# Editing an antibody Fv against SdhE

An arginine, on a loop just past a helix bearing phenylalanine and tryptophan, marked the site where this antibody Fv met its target, the gammaproteobacterial FAD assembly factor SdhE. All structures and binding outcomes here were predicted by computation, and none came from an assay.

Target sequence: MSDITQYNRLFWHSRRGMLELDLLLLPFLEEVYRDLPAEDQKRYEQLLTCEDTDMFEWFMQRSQPKDPELRRIVELIIKHAGPV

Starting design: VH: QVQLVQSGAEVKKPGASVKVSCKASGYTSTLDIMNWVRQAPGQGLEWMGWIYLSGTFTDYAQKVQGRVTMTADTSTSTAYMDLRSLRSDDTAVYYCARIGAGQPRLGMDVWGQGTTVTVSS VL: DIVMTQTPLSLSVTPGQPASISCKSSQSLVTSNGGTALYWYLQKPGQPPQLLIYEVSNRFSGVPDRFSGSGSGTDFTLKISRVEAEDVGIYYCMQQPDGHATFGQGTKVEIK

The predicted pose of the binder on its target:
């Protein structure tokens, strides 16, 4: 599967239908994902399997993921979005 | 209440191109996805591709890859499908169908009226 | 590409009797977030397709409760408990779990 096909499929899965998540995930995918090390790219893919409500709580910094892999990618996304 | 209104019927010769427009009105978002689906006479539905209306992402069906370009003009809420190097088997009704940003799990919940494209020599 | 196979391709039903349409996919339709991207559309004569059922079993707004969807994995079913004259048309299943969509061949439903 080509890099472009995989990237478009990631877009499909990044678009959650919750505006708060879409405004964090989609800019990160467009601006940061392709420049990430492969390990962080896999962490992003793992994050997309999580529930929207869990991701919302993590991005609002009301809780942290228990999984260190998820904590890493959540931190990168928050860092990209800047102060909220 | 979203409405999709498509451009009028087209008659083309083989080798030409056609550009079909789909204008959205009502409760719309630049975060919506517009699909294009065609139906040859007496045949089933065939998905052609989609465009994210902000214009940053597209994906096309393998059968039309290389001959189709989908674009959008967010200032007019209009999506376009440009199909090149037309063949007689491109004769079909072309539909646009959107996936709303707020409820993407609904899938293609609003469809245009269809645009008939006839390719004949 | 995922192949969607509908059976039967044509169905002639006595008014008031049930109808059942099968749709089988060549691969699982479960998305990364646990949803199942399987949809049912009705195309009435001379009209564009209209959404009936989204994500296997959820009726779209305004769809009568005589329509029900079920299934999991690769095997899905649309049932009409009592077919009415307004239900005539071609029924399509559709999948779009990863962005690429495919439709089944269609099932034409007619009244006897």
């Amino acid at each position: 599967m080509s890099d472009i096909t995989q990237y478009n499929r990631l877009f499909w899965h990044s678009r959650r239908g919750m505006l708060e998540l879409d405004l964090l995930l989609l800019p990160f995918l467009e601006e940061v994902y392709r420049d990430l090390p492969a390990e962080d790219q896999k962490r992003y893919e793992q994050l997309l399997t999580c529930e929207d409500t869990d991701m919302f709580e993590w991005f609002m910094q009301r809780s942290q993921p228990k999984d260190p892999e998820l904590r890493r990618i959540v931190e990168l996304i928050i860092k990209h979005a800047g102060p909220v | 209440q979203v409405q999709l209104v498509q451009s009028g019927a087209e008659v083309k010769k083989p080798g030409a191109s056609v550009k079909v427009s789909c204008k959205a009105s009502g409760y719309t978002s630049t975060l919506d996805i517009m699909n294009w689906v065609r139906q040859a006479p007496g045949q089933g539905l065939e998905w052609m591709g989609w465009i994210y209306l902000s214009g940053t992402f597209t994906d096309y069906a393998q059968k039309v890859q290389g001959r189709v370009t989908m674009t959008a003009d967010t200032s007019t809420s209009t999506a376009y499908m440009d199909l090149r190097s037309l063949r007689s088997d491109d004769t079909a009704v072309y539909y646009c169908a959107r996936i709303g940003a707020g409820q993407p799990r609904l899938g293609m919940d609003v469809w245009g009226q269809g645009t008939t494209v006839t390719v004949s020599s | 590409d995922i192949v969607m196979t509908q059976t039967p391709l044509s169905l002639s039903v006595t008014p008031g009797q049930p109808a059942s349409i099968s749709c089988k996919s060549s691969q699982s339709l479960v998305t990364s977030n646990g949803g199942t991207a399987l949809y049912w559309y009705l195309q009435k004569p001379g009209q564009p397709p209209q959404l009936l059922i989204y994500e296997v079993s959820n009726r779209f707004s305004g769809v009568p409760d005589r329509f029900s969807g079920s299934g999991s994995g690769t095997d899905f079913t649309l049932k009409i408990s009592r077919v009415e004259a307004e239900d005539v048309g071609i029924y399509y299943c559709m999948q779009q779990p990863d962005g690429h969509a495919t439709f089944g061949q269609g099932t034409k439903v007619e009244i006897k």

Binder residues are labelled HC (heavy chain) or LC (light chain), and unlabelled residues belong to SdhE. Numbering is sequential along each chain. Each variant was built on, and compared with, the incumbent, the best design so far.

## HC Ala101 to Phe, LC Asp98 to Met

These edits were predicted to render the binder far less sticky toward SdhE. HC Ala101 had grazed Arg15, Gly17 and Asp22, while LC Asp98 had hydrogen-bonded to His13. The variant could not be placed reliably, so crowding and a lost bond remained only possible causes.

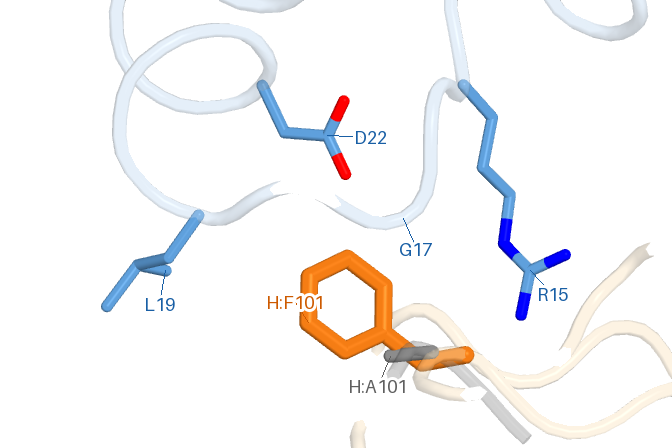
HC Ala101 to Phe, with the old side chain gray, the new one orange, and target Arg15, Gly17, Leu19 and Asp22 blue. Dashes in these pictures mark polar contacts in a single prediction; the text goes by what most predictions agree on, which may be fewer bonds.

## HC Thr56 to Tyr, HC Ala101 to Lys, LC Gly99 to Tyr

This variant showed a large loss in predicted affinity. HC Thr56 had hydrogen-bonded to Glu30, HC Ala101 had lain by the Arg15 loop, and LC Gly99 had brushed Trp12. Every edit added bulk, but without a trustworthy model of the complex, none could be singled out.

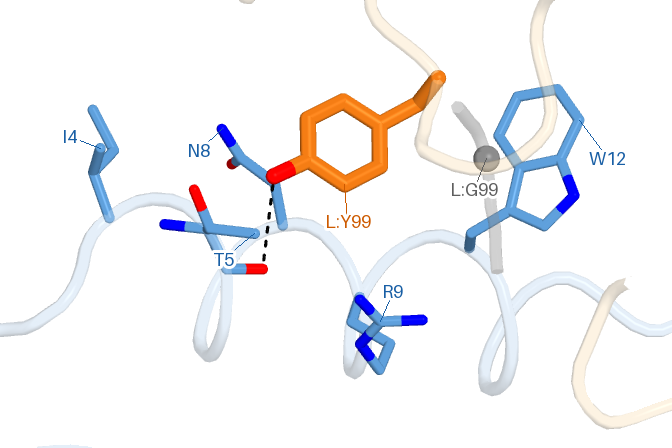
LC Gly99 to Tyr, with target Asn8, Arg9 and Trp12.

## HC Ile33 to Val, LC Ser32 to Ile

With this pair, predicted affinity improved. In CDR-H1, the smaller valine kept Phe11 and Arg15 but let go of Trp12. In CDR-L1, isoleucine gave up serine's hydrogen bond to His13, still rested against that residue, and reached Leu48. The added nonpolar contact may have helped, though the edits were not separated. Both entered the incumbent.

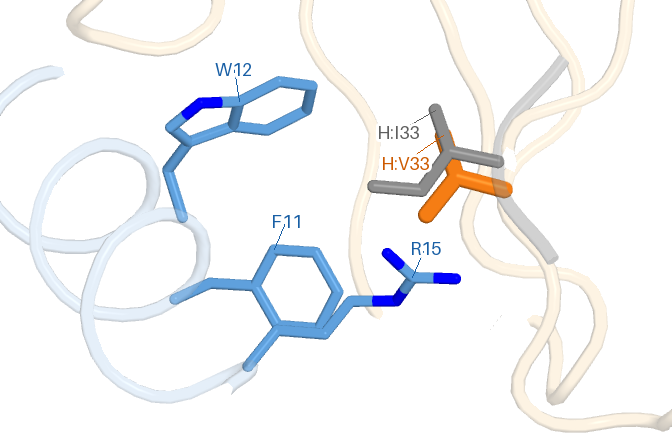
HC Ile33 to Val, with target Phe11, Trp12 and Arg15.

## HC Tyr52 to Ile, HC Thr58 to His, HC Asp59 to Tyr

These CDR-H2 edits made the modelled binder less sticky. HC Ile52 retained Phe11 but lost the tyrosine's contact with Leu26. HC His58 preserved a backbone hydrogen bond to Asn8, and HC Tyr59 traded Asn8 packing for a hydrogen bond to Arg9. Elsewhere, backbone bonds to Arg15 and Trp12 disappeared, suggesting a disturbance beyond the edited loop.

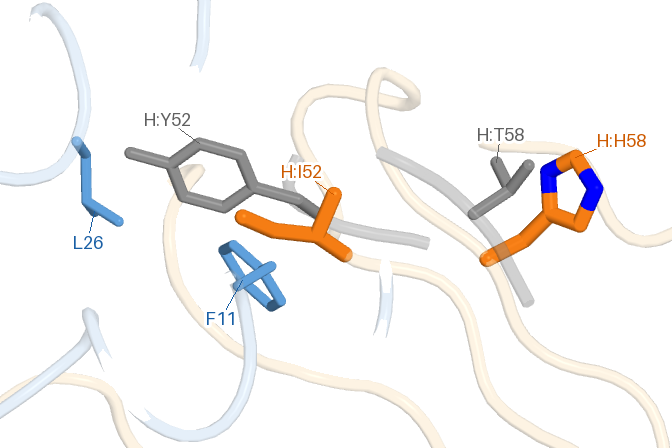
HC Tyr52 to Ile and HC Thr58 to His, with target Phe11 and Leu26.

## HC Ile99 to Asp

This edit brought a gain in predicted affinity. Isoleucine, in CDR-H3, had leaned on Trp12. Aspartate gave that up, kept the backbone hydrogen bond to Arg15, and formed a salt bridge with that arginine's positive side chain. HC Arg105 also gained a bond to the Arg15 backbone. Charge pairing plausibly helped in this version of the loop, and the edit was carried forward.

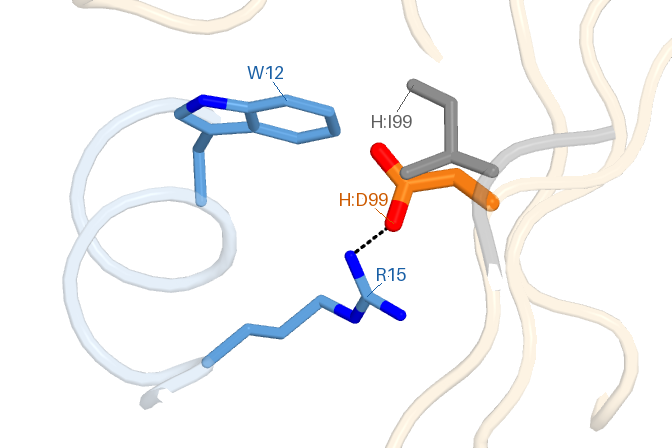
HC Ile99 to Asp, with target Trp12 and Arg15.

## HC Thr56 to Lys

With lysine here, computed affinity was roughly maintained. Threonine had packed against Glu30 and hydrogen-bonded to it, whereas lysine hardly reached it. Opposite charges did not guarantee a salt bridge, and the threonine's contacts appeared dispensable. The incumbent stayed.

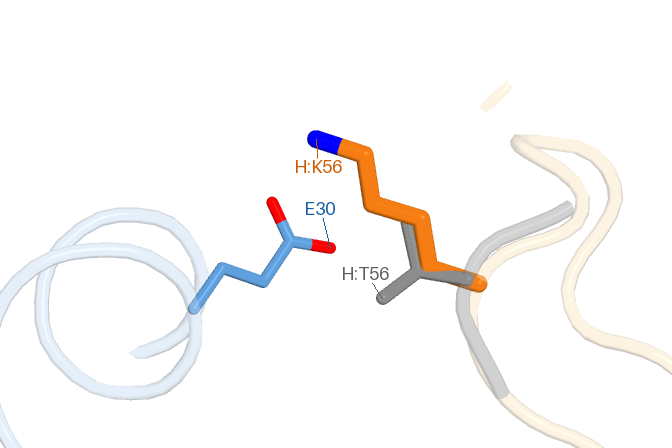
HC Thr56 to Lys, with target Glu30.

## HC Gly102 to Gln, HC Arg105 to Phe, LC Gly99 to Val

This combination left the binder less sticky in the prediction. HC Gln102 lost glycine's backbone hydrogen bond to Asp22, perhaps because glycine permits backbone shapes that other residues resist. HC Phe105 abandoned the arginine's contacts with Arg15 and Arg16. LC Val99 gained packing against Asn8 and Arg9, but any benefit was apparently outweighed.

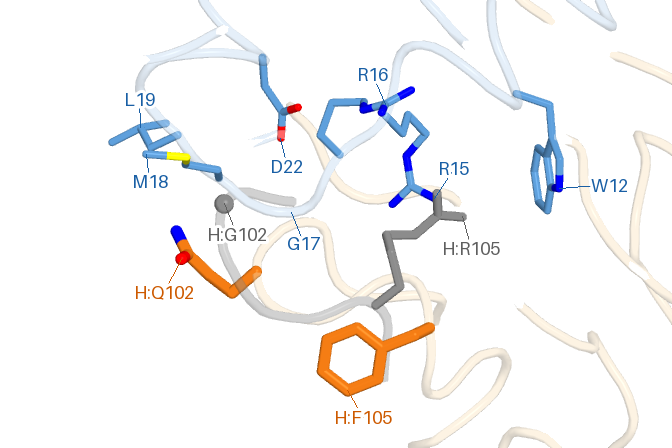
HC Gly102 to Gln and HC Arg105 to Phe, with target Arg15, Arg16, Gly17 and Asp22.

## HC Gly100 to Pro

This variant showed essentially no change in predicted affinity. Glycine had only skimmed Arg15, while proline hydrogen-bonded to it through its backbone. Meanwhile HC Thr56 lost Glu30 and HC Phe57 lost Asn8, possibly cancelling the gain. The incumbent was retained.

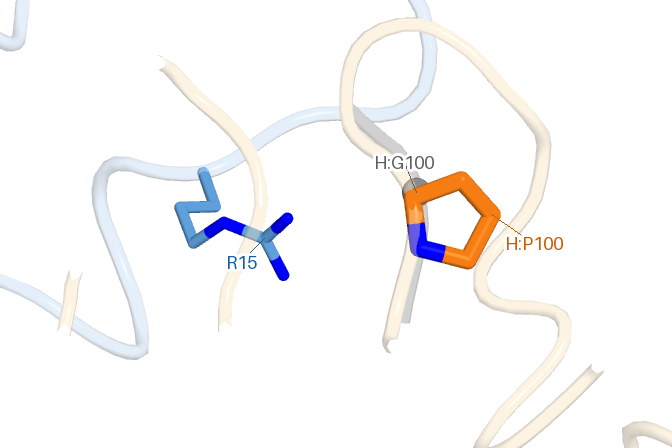
HC Gly100 to Pro, with target Arg15.

## LC Gln96 to Trp, LC Pro97 to Ile, LC Asp98 to Ile

After these CDR-L3 edits, predicted affinity worsened sharply. LC Trp96 still lay against Trp12 but lacked glutamine's backbone bond to it. LC Ile97 made no lasting contact where proline had touched lightly, and LC Ile98 lost the hydrogen bond to His13. Nonpolar replacements probably suited this polar stretch poorly, though removing proline could also have reshaped it.

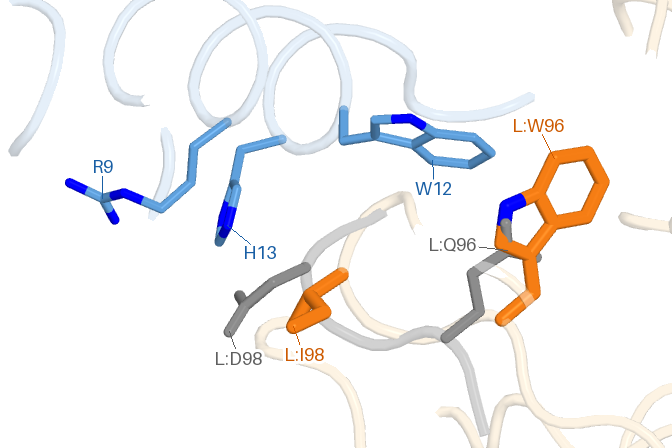
LC Asp98 to Ile and LC Gln96 to Trp, with target Arg9, Trp12 and His13.

## HC Tyr52 to Lys, HC Arg105 to Tyr, LC Ile32 to Ser

Together these rendered the modelled binder far less sticky. HC Lys52 kept Phe11 and formed a salt bridge with Glu30, but lost Leu26. HC Tyr105 disengaged from Arg15 and Arg16, and LC Ser32 merely grazed His13 and Leu48, where isoleucine had packed. The new charge pair seemingly could not repay such widespread losses.

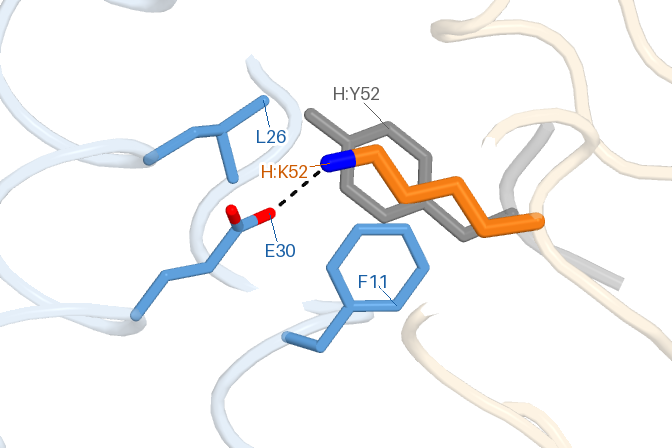
HC Tyr52 to Lys, with target Phe11, Leu26 and Glu30.

## HC Tyr52 to Trp, HC Gly100 to Pro, HC Pro104 to Ala

This variant gave a gain in predicted affinity. HC Trp52 covered Phe11 and Leu26 as tyrosine had, and HC Pro100 again bonded to Arg15. HC Pro104 had scarcely met Gly17, whereas alanine settled against Arg15 and Arg16 and made a backbone-to-backbone hydrogen bond with Arg16. Unlike proline, alanine has a backbone NH to donate. HC Arg105 lost both its bond to Arg15 and its closeness to that like charge.

Since HC Pro100 alone had been neutral, the gain probably required at least one of its companions. All three joined the incumbent.

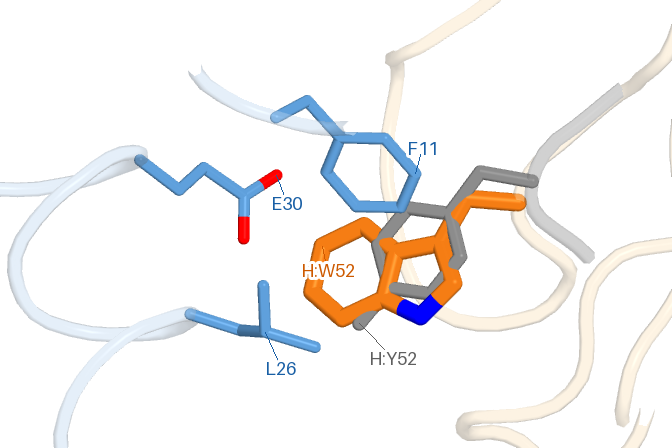
HC Tyr52 to Trp, with target Phe11, Leu26 and Glu30.

## HC Pro100 to Trp

With this edit, computed affinity worsened. Proline's backbone bond to Arg15 gave way to a glancing contact. HC Gly102 also lost its bond to Asp22, HC Ala104 its packing on Arg15, and HC Leu31 its contact with Leu23. The bulky ring likely displaced CDR-H3.

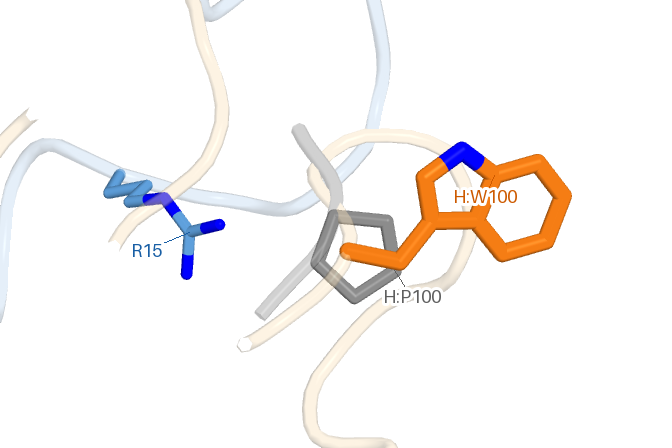
HC Pro100 to Trp, with target Arg15.

## HC Phe57 to Leu, LC Gly99 to Ser

These edits were predicted to leave the binder about as sticky as before. Leucine kept Tyr7 and Phe11 while exchanging Leu29 and Glu30 for Asn8, and serine packed against Trp12 more than glycine had. HC Ala104 shifted its backbone bond from Arg16 to Gly17. The exchanges appeared to balance, and neither edit was kept.

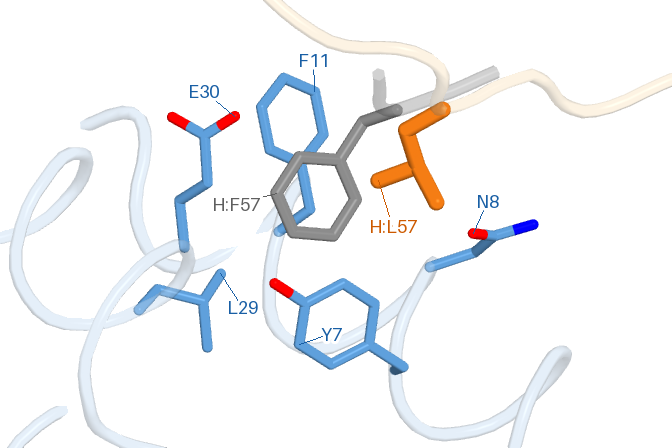
HC Phe57 to Leu, with target Tyr7, Asn8, Phe11, Leu29 and Glu30.

## HC Asp99 to Ile

This reversal produced no appreciable change in predicted affinity. The salt bridge and backbone bond to Arg15 vanished, as did the bond from HC Pro100. In return, isoleucine regained Trp12 and HC Gly102 bonded to the Met18 backbone. Aspartate's earlier advantage therefore seemed to depend on its surroundings, although it remained in the incumbent.

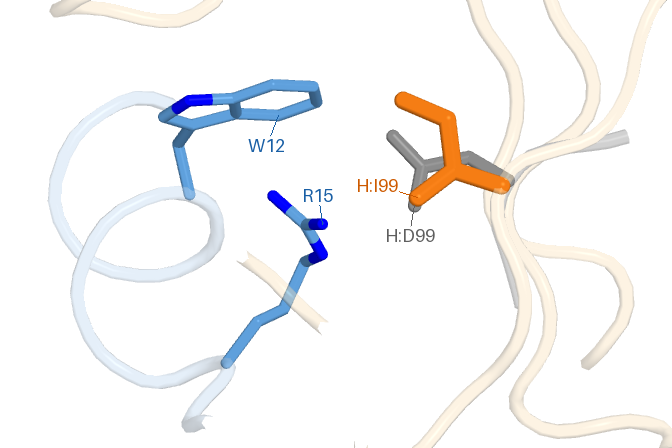
HC Asp99 to Ile, with target Trp12 and Arg15.

## HC Val33 to Ile, HC Trp52 to Asn

With these edits, expected affinity was about maintained. Isoleucine touched Phe11, Trp12 and Arg15, as valine did in the incumbent. Asparagine kept Phe11 but lost Leu26, which HC Leu31 picked up in place of Leu23, perhaps compensating for the missing ring. Neither edit was adopted.

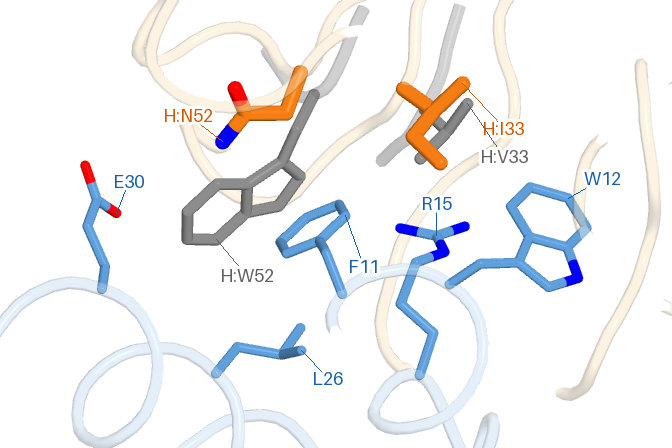
HC Val33 to Ile and HC Trp52 to Asn, with target Phe11, Trp12, Arg15, Leu26 and Glu30.

## The final design and the site's preferences

The best design carried HC Val33, HC Trp52, HC Asp99, HC Pro100, HC Ala104 and LC Ile32, and its predicted binding ranked far above that of the start.

Final design: VH: QVQLVQSGAEVKKPGASVKVSCKASGYTSTLDVMNWVRQAPGQGLEWMGWIWLSGTFTDYAQKVQGRVTMTADTSTSTAYMDLRSLRSDDTAVYYCARDPAGQARLGMDVWGQGTTVTVSS VL: DIVMTQTPLSLSVTPGQPASISCKSSQSLVTINGGTALYWYLQKPGQPPQLLIYEVSNRFSGVPDRFSGSGSGTDFTLKISRVEAEDVGIYYCMQQPDGHATFGQGTKVEIK

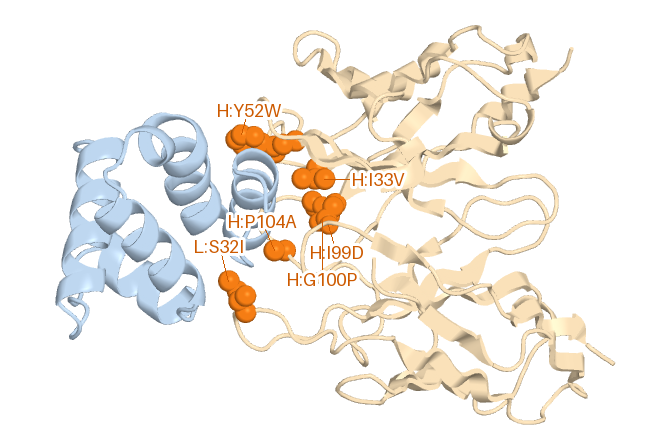
The final complex, with the target pale blue, the binder pale orange, and side chains that differ from the start as orange spheres.

The predictions favored nonpolar cover for Phe11 and Trp12, supplied by HC Trp50, valine or isoleucine at HC 33, and phenylalanine or leucine at HC 57. An aromatic at HC 52 extended that cover to Leu26, though asparagine was tolerated when a neighbor took over. Isoleucine at LC 32 appeared to suit His13 and Leu48.

Around Arg15, Arg16 and Asp22, they favored compact CDR-H3 residues that allowed backbone hydrogen bonds: proline at HC 100, glycine at HC 102 and alanine at HC 104. HC 99 could offer either aspartate to Arg15 or, in the final loop, isoleucine to Trp12. Polar LC Gln96 and LC Asp98 supplied bonds to Trp12 and His13.

The clearest thing to avoid was tryptophan at HC 100. On the less specific evidence of combined edits, the predictions also disfavored enlarging HC 101 or HC 102, placing aromatics at HC 105, making CDR-L3 nonpolar, and leaving Leu26 uncovered.